# Mutating a nanobody against an Ignatzschineria HEPN domain protein

The nanobody covers a mostly helical surface on a HEPN domain-containing protein from Ignatzschineria. The site includes the acidic end of the last helix, a neighboring hydrophobic patch and a loop bearing a lysine.

Target sequence: MAVKSIDFLNFAEDLFKSASREIEYRNVVSRSYYSSLHLINSFVLNAPKKQQNLINYLCDTKEHLNEKVDSKTLRSFGLRLEQQRRNRVKADYYLHRHLSSYEAKNALKEAKICRALLEKEEDKNI

Starting nanobody: DVQLVESGGGLVQPGGSLRLSCAASESNFRFYAMAWYRQGPGEQRELVAVILITGTLKYADSVKGRFTISRDNAKNMVYLLMSNLRPEDTAVYYCNRIKNGPWGQGTQVTVSS

Both chains are numbered sequentially, without an antibody numbering scheme. All structures and binding outcomes here are computed predictions, not laboratory measurements. Each mutant is made from the working design, the best nanobody so far.

1. Nanobody K58, in CDR2, forms a salt bridge with target D123; what does K58N do? Computed binding goes down sharply, so K58 stays. The mutant has no reliable modelled pose, but leaving D123 without a partner is a plausible cost.

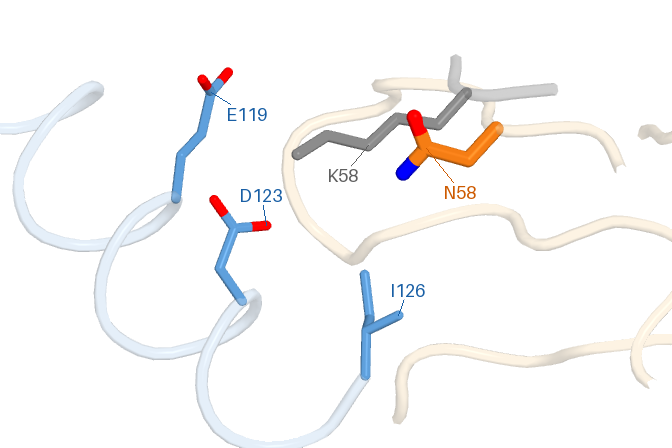
K58N near target E119, D123 and I126, with the old side chain gray, the new one orange and target residues blue. In every panel, a dashed line is a polar contact in that particular model; the text follows the consensus of the predictions, so the two can differ.

2. How does T54E fare, given that T54 makes backbone hydrogen bonds with target R115 and E122 and rests against L118 and E119? It is predicted to be deleterious and is dropped. The pose is uncertain, though glutamate may be too long here, and nearby E119 may repel it.

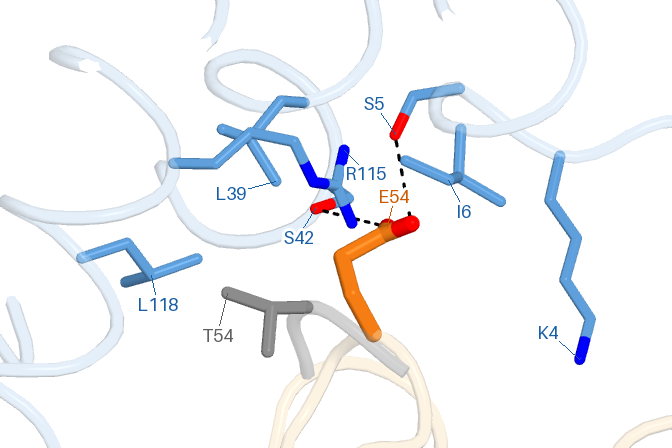
T54E with target residues including L39, R115 and L118.

3. F31 touches target S42, F43, L45 and K68, L52 meets target E119 and E122, and G55 grazes target R115; what follows from F31L+L52R+G55N? The combination is computed to be unfavorable and is set aside. With three mutations and no dependable pose, the cause cannot be assigned.

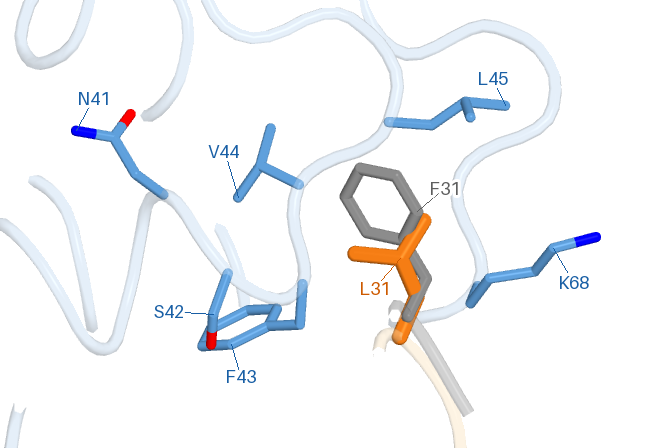
F31L beside target S42, F43, L45 and K68.

4. In CDR3, I98 lies against target N125 and I126; what is the effect of I98D? Computed binding goes up, and the working design takes D98. Aspartate only brushes N125, but nanobody A33 and A35 now reach I126, and A33 also meets target E122. This resettling may outweigh the lost backbone hydrogen bond between nanobody T54 and E122.

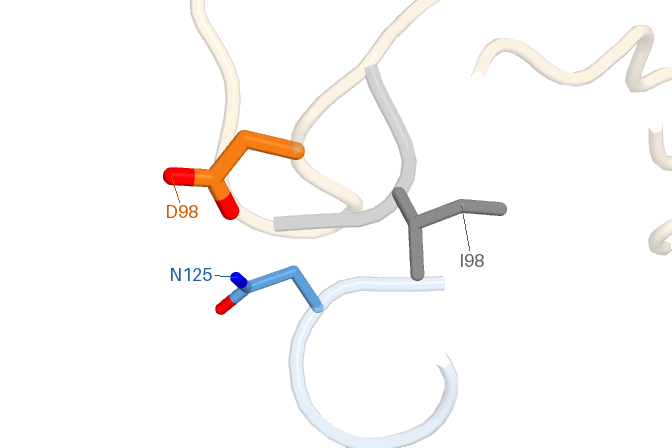
I98D near target N125, with the old nanobody laid onto the new pose.

5. What happens when L52R replaces the leucine lying against target E119 and E122? The mutation is predicted to be neutral and is not kept. Arginine retains both contacts and forms a salt bridge with target D123, while nanobody K58 loses its own. One bridge seems simply to replace the other.

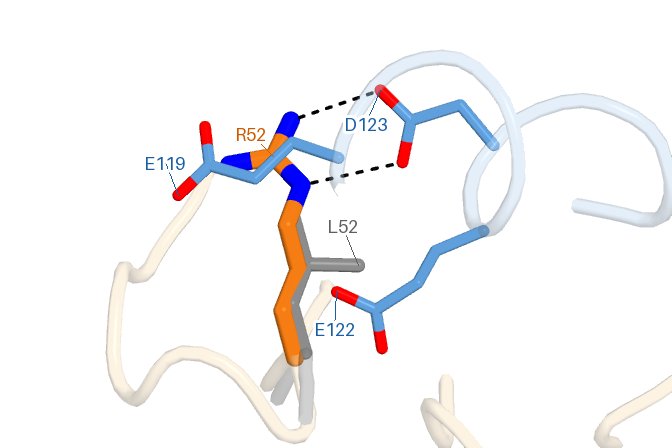
L52R with target E119, E122 and D123.

6. And what if L52Y puts tyrosine against that same pair of target glutamates? This is computed to be favorable, and Y52 is carried forward. It keeps both contacts, lies against target D123 and hydrogen-bonds to it, while nanobody A33 gains a backbone hydrogen bond to target E122. The K58 bridge again disappears, but a broad ring with a polar tip probably covers this acidic stretch better.

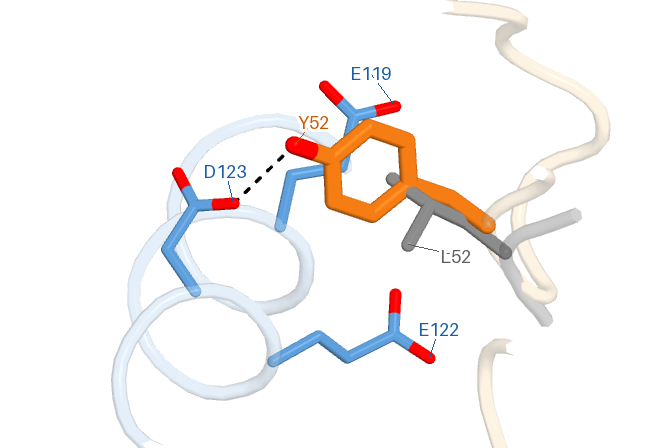
L52Y with target E119, E122 and D123.

7. Y32, in CDR1, leans on target K68; does Y32W change anything? Computed binding holds about level, and Y32 stays. Tryptophan touches the same lysine, so its larger ring apparently finds nothing extra in this setting.

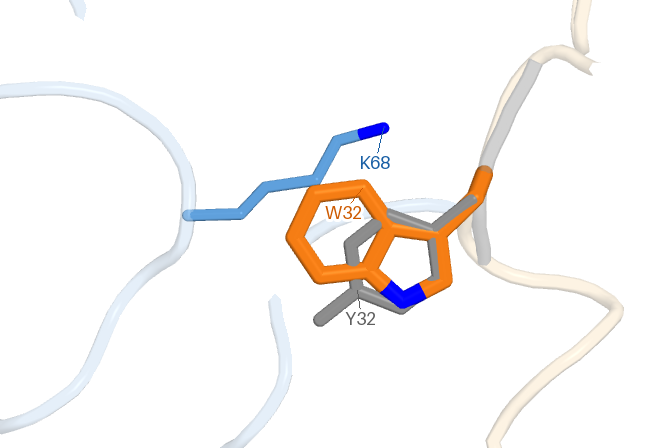
Y32W beside target K68.

8. Y32 touches target K68, T54 sits among target R115, L118 and E119, and K99 contacts target N125 and I126; how does Y32D+T54K+K99L fare? It is predicted to be strongly deleterious and is discarded. No trustworthy pose emerges. Disturbing all three binding loops together may be too much, but the individual effects are unknown.

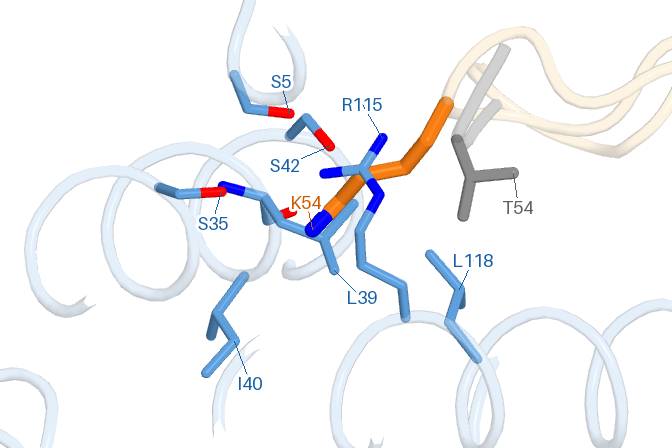
T54K laid onto the earlier design's pose, near target L39, R115 and L118.

9. Nanobody F29 has no steady contact with the target; what does F29S do? The prediction is neutral, leaving the working design unchanged. Serine also makes no lasting contact, which probably explains the tolerance, although nanobody A33 regains a contact with target I126.

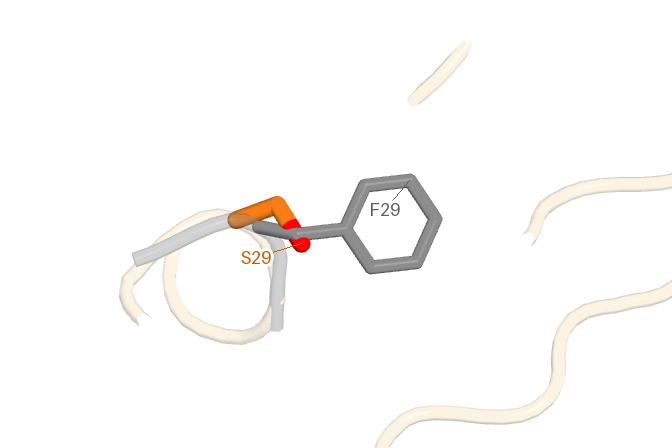
F29S, with no target residue close enough to draw.

10. T54 hydrogen-bonds with target R115 and E119 and touches L118; what comes of T54F? Computed binding goes down steeply, so threonine remains. The ring reaches target L39, F43, L118, E119 and E122, but both hydrogen bonds vanish, and nanobody F31, Y52 and I53 each lose a contact. Its bulk likely displaces its neighbors.

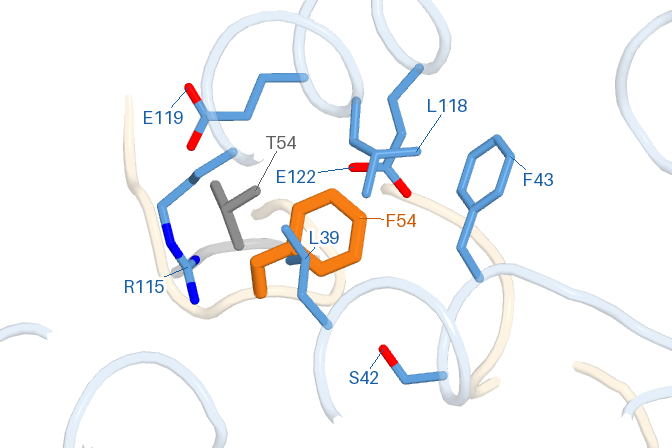
T54F among target L39, F43, R115, L118 and E119.

11. With F29 off the interface, Y32 on target K68, and I53 against target F43, L118 and E122, what does F29S+Y32W+I53L do? It is predicted to be beneficial, and all three mutations join the working design. W32 keeps K68, L53 keeps L118 and E122 but leaves F43, and nanobody A33 picks up target I126. The first two mutations are neutral alone, suggesting a role for I53L or for the combination, but the contacts offer no clear explanation.

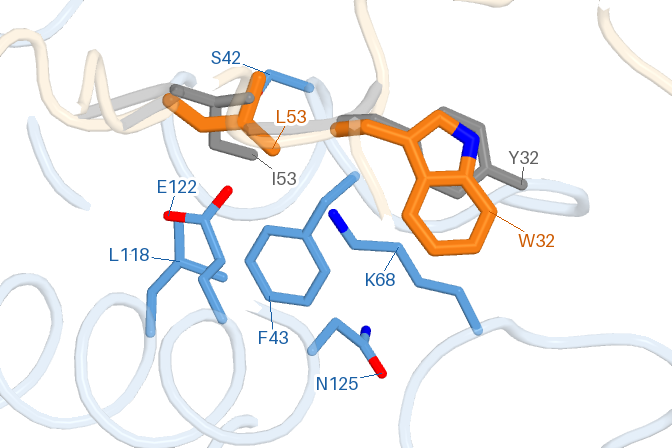
I53L and Y32W with target F43, K68, L118 and E122.

12. Y52 spans target E119, E122 and D123; what happens with Y52G? The mutant is computed to be highly unfavorable, and Y52 is retained. Glycine scarcely reaches E122, and nanobody V50, L53 and T54 each lose an interaction, despite gains at W32. The tyrosine appears both to cover the helix and to steady CDR2.

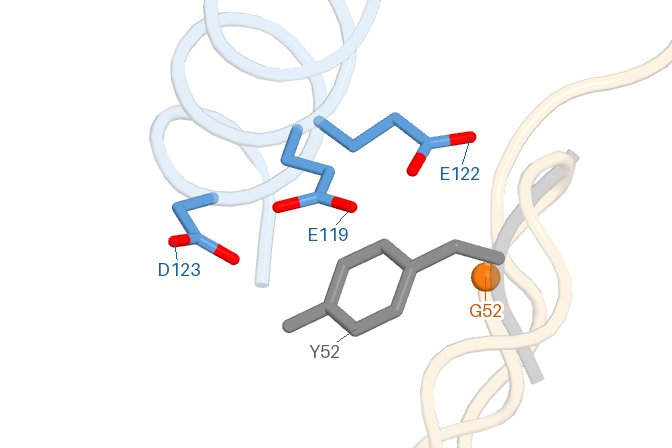
Y52G with target E119, E122 and D123.

13. F31 contacts target S42, L45 and K68, V50 touches target I126, and L53 meets target L118 and E122; what about F31Q+V50F+L53Y? Computed binding goes far down, and none of these is kept. Q31 has no steady contact, F50 stays on I126, and Y53 reaches target L39 and hydrogen-bonds to S42. Nanobody A33 and A35 lose I126, perhaps through crowding by the new rings, though no single mutation can be blamed.

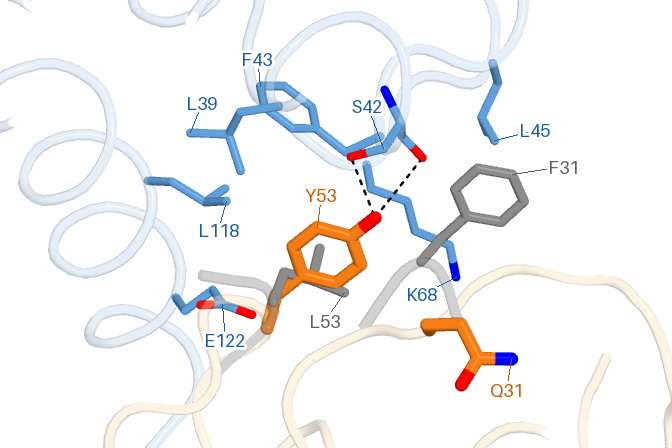
L53Y and F31Q with target L39, S42, L45, K68 and L118.

14. How does F31L alone fare, replacing the residue on target S42, L45 and K68? It is predicted to be neutral, so F31 stays. Leucine only skims S42, while nanobody W32 gains target V69, L118 and E121. The tryptophan may make up for contacts lost here and elsewhere.

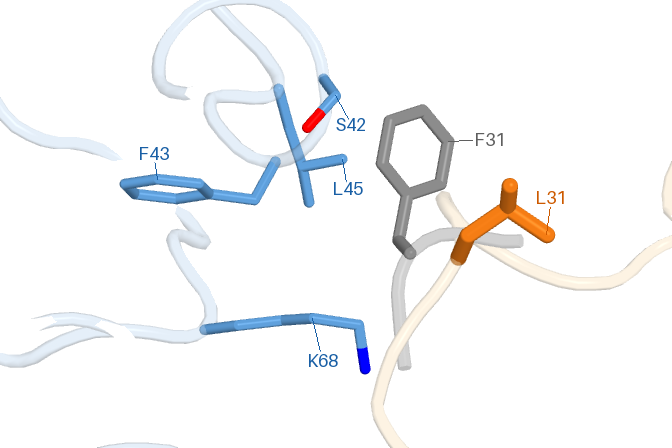
F31L with target S42, F43, L45 and K68.

15. V50 rests on target I126, Y52 on the acidic stretch, and L53 on target L118 and E122; what is the effect of V50R+Y52V+L53K? The set is predicted to be severely deleterious and is dropped. R50 forms salt bridges with target E119 and D123, but V52 misses D123, K53 leaves L118, and nanobody T54 loses its hydrogen bond to E119. Added charge pairs apparently cannot replace the earlier fit.

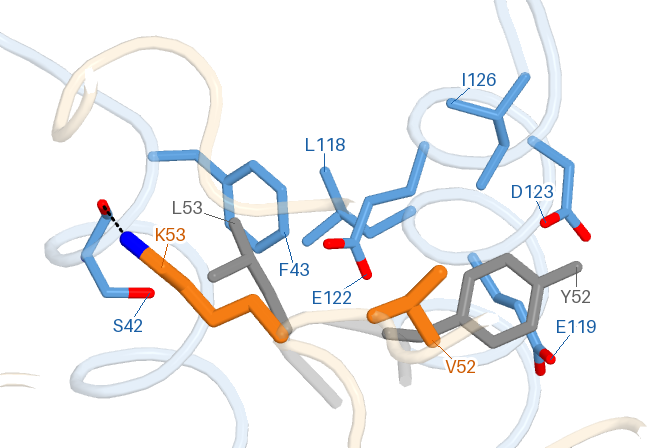
L53K and Y52V with target S42, F43, L118, E119, E122 and D123.

16. What does T54Q do where threonine nestles against target R115, L118 and E119? It is computed to be unfavorable, and T54 remains. Glutamine hydrogen-bonds to R115 but gives up the L118 contact and the hydrogen bond to E119. As with the other replacements here, a side chain larger than threonine seems to fit poorly.

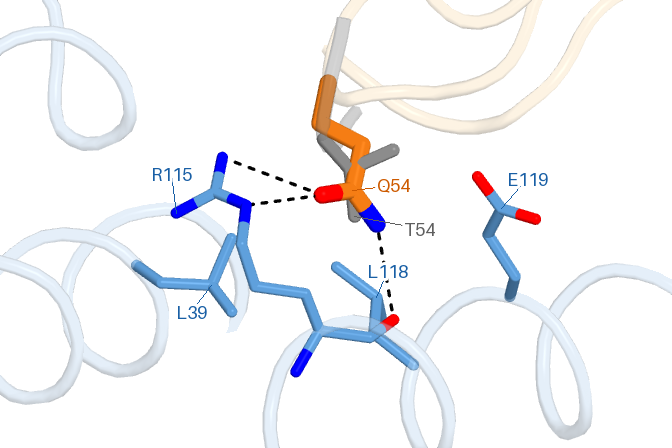
T54Q with target L39, R115, L118 and E119.

17. N28 has no steady contact, A33 touches target E122 and I126, and R97 grazes target N125 and I126; how does N28I+A33P+R97Y fare? Computed binding goes up, and the working design adopts all three. I28 stays off the interface, and Y97 only brushes target K68 and N125. P33 adds N125 but lacks alanine's backbone hydrogen bond to E122. Nearby, nanobody W32 gains target F43 and a backbone hydrogen bond to K68, and nanobody R30 takes over target L45 from F31. Proline may stiffen CDR1 in a useful shape, but its effect is not isolated.

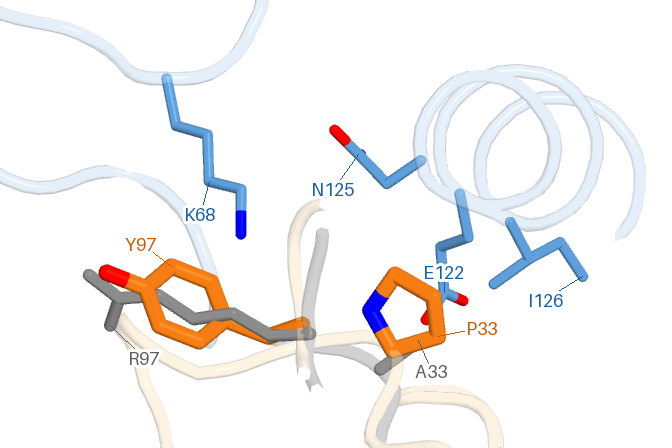
A33P and R97Y with target K68, E122, N125 and I126.

18. W32 now touches target F43, K68, V69, L118 and E122; what does the reversal W32Y do? It is predicted to be deleterious, so tryptophan stays. Tyrosine holds only K68. The two residues are about equal in mutant 7, which suggests that the larger ring pays off only once its surroundings place it against the hydrophobic patch.

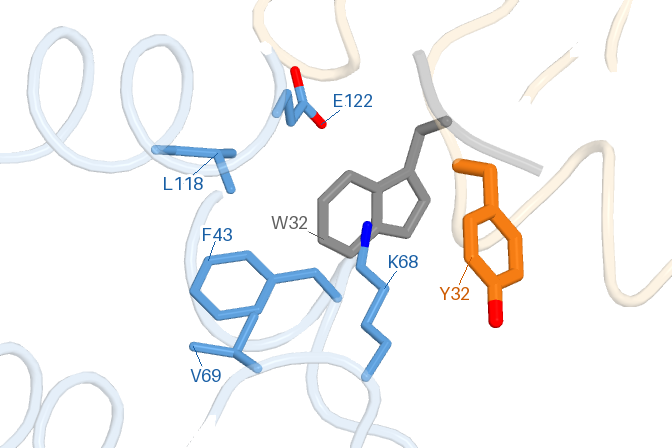
W32Y with target F43, K68, V69, L118 and E122.

The best design is mutant 17, with predicted binding far better than that of the starting nanobody. It carries N28I+F29S+Y32W+A33P+L52Y+I53L+R97Y+I98D.

Final sequence: DVQLVESGGGLVQPGGSLRLSCAASESISRFWPMAWYRQGPGEQRELVAVIYLTGTLKYADSVKGRFTISRDNAKNMVYLLMSNLRPEDTAVYYCNYDKNGPWGQGTQVTVSS

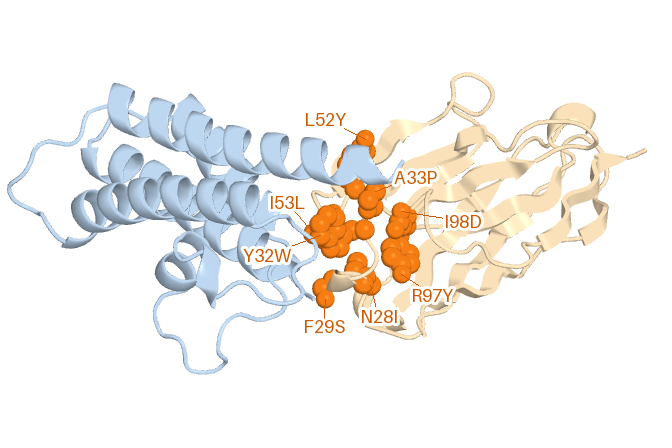
The final complex, with the target pale blue, the nanobody pale orange and side chains that differ from the start as orange spheres.

Along the target's last helix, the predictions favor a close fit from CDR2. That means tyrosine at nanobody position 52 across target E119, E122 and D123, an aliphatic residue at 53 against target F43 and L118, and compact threonines at 54 and 56 hydrogen-bonding to target E119. In CDR1 they favor tryptophan at 32, alongside proline at 33, spanning the hydrophobic patch and the target's K68 loop, which nanobody R30 also holds. Nanobody P33, V50 and K99 cover the end of the target chain, and aspartate is preferred to isoleucine at 98 despite making little contact.

The predictions argue against enlarging nanobody T54, stripping the ring from Y52, or removing K58 while it is the only partner of target D123. Although this surface is acidic, none of the mutants that add arginine or lysine improves computed binding, so shape and well-placed hydrogen bonds appear to matter more than extra positive charge.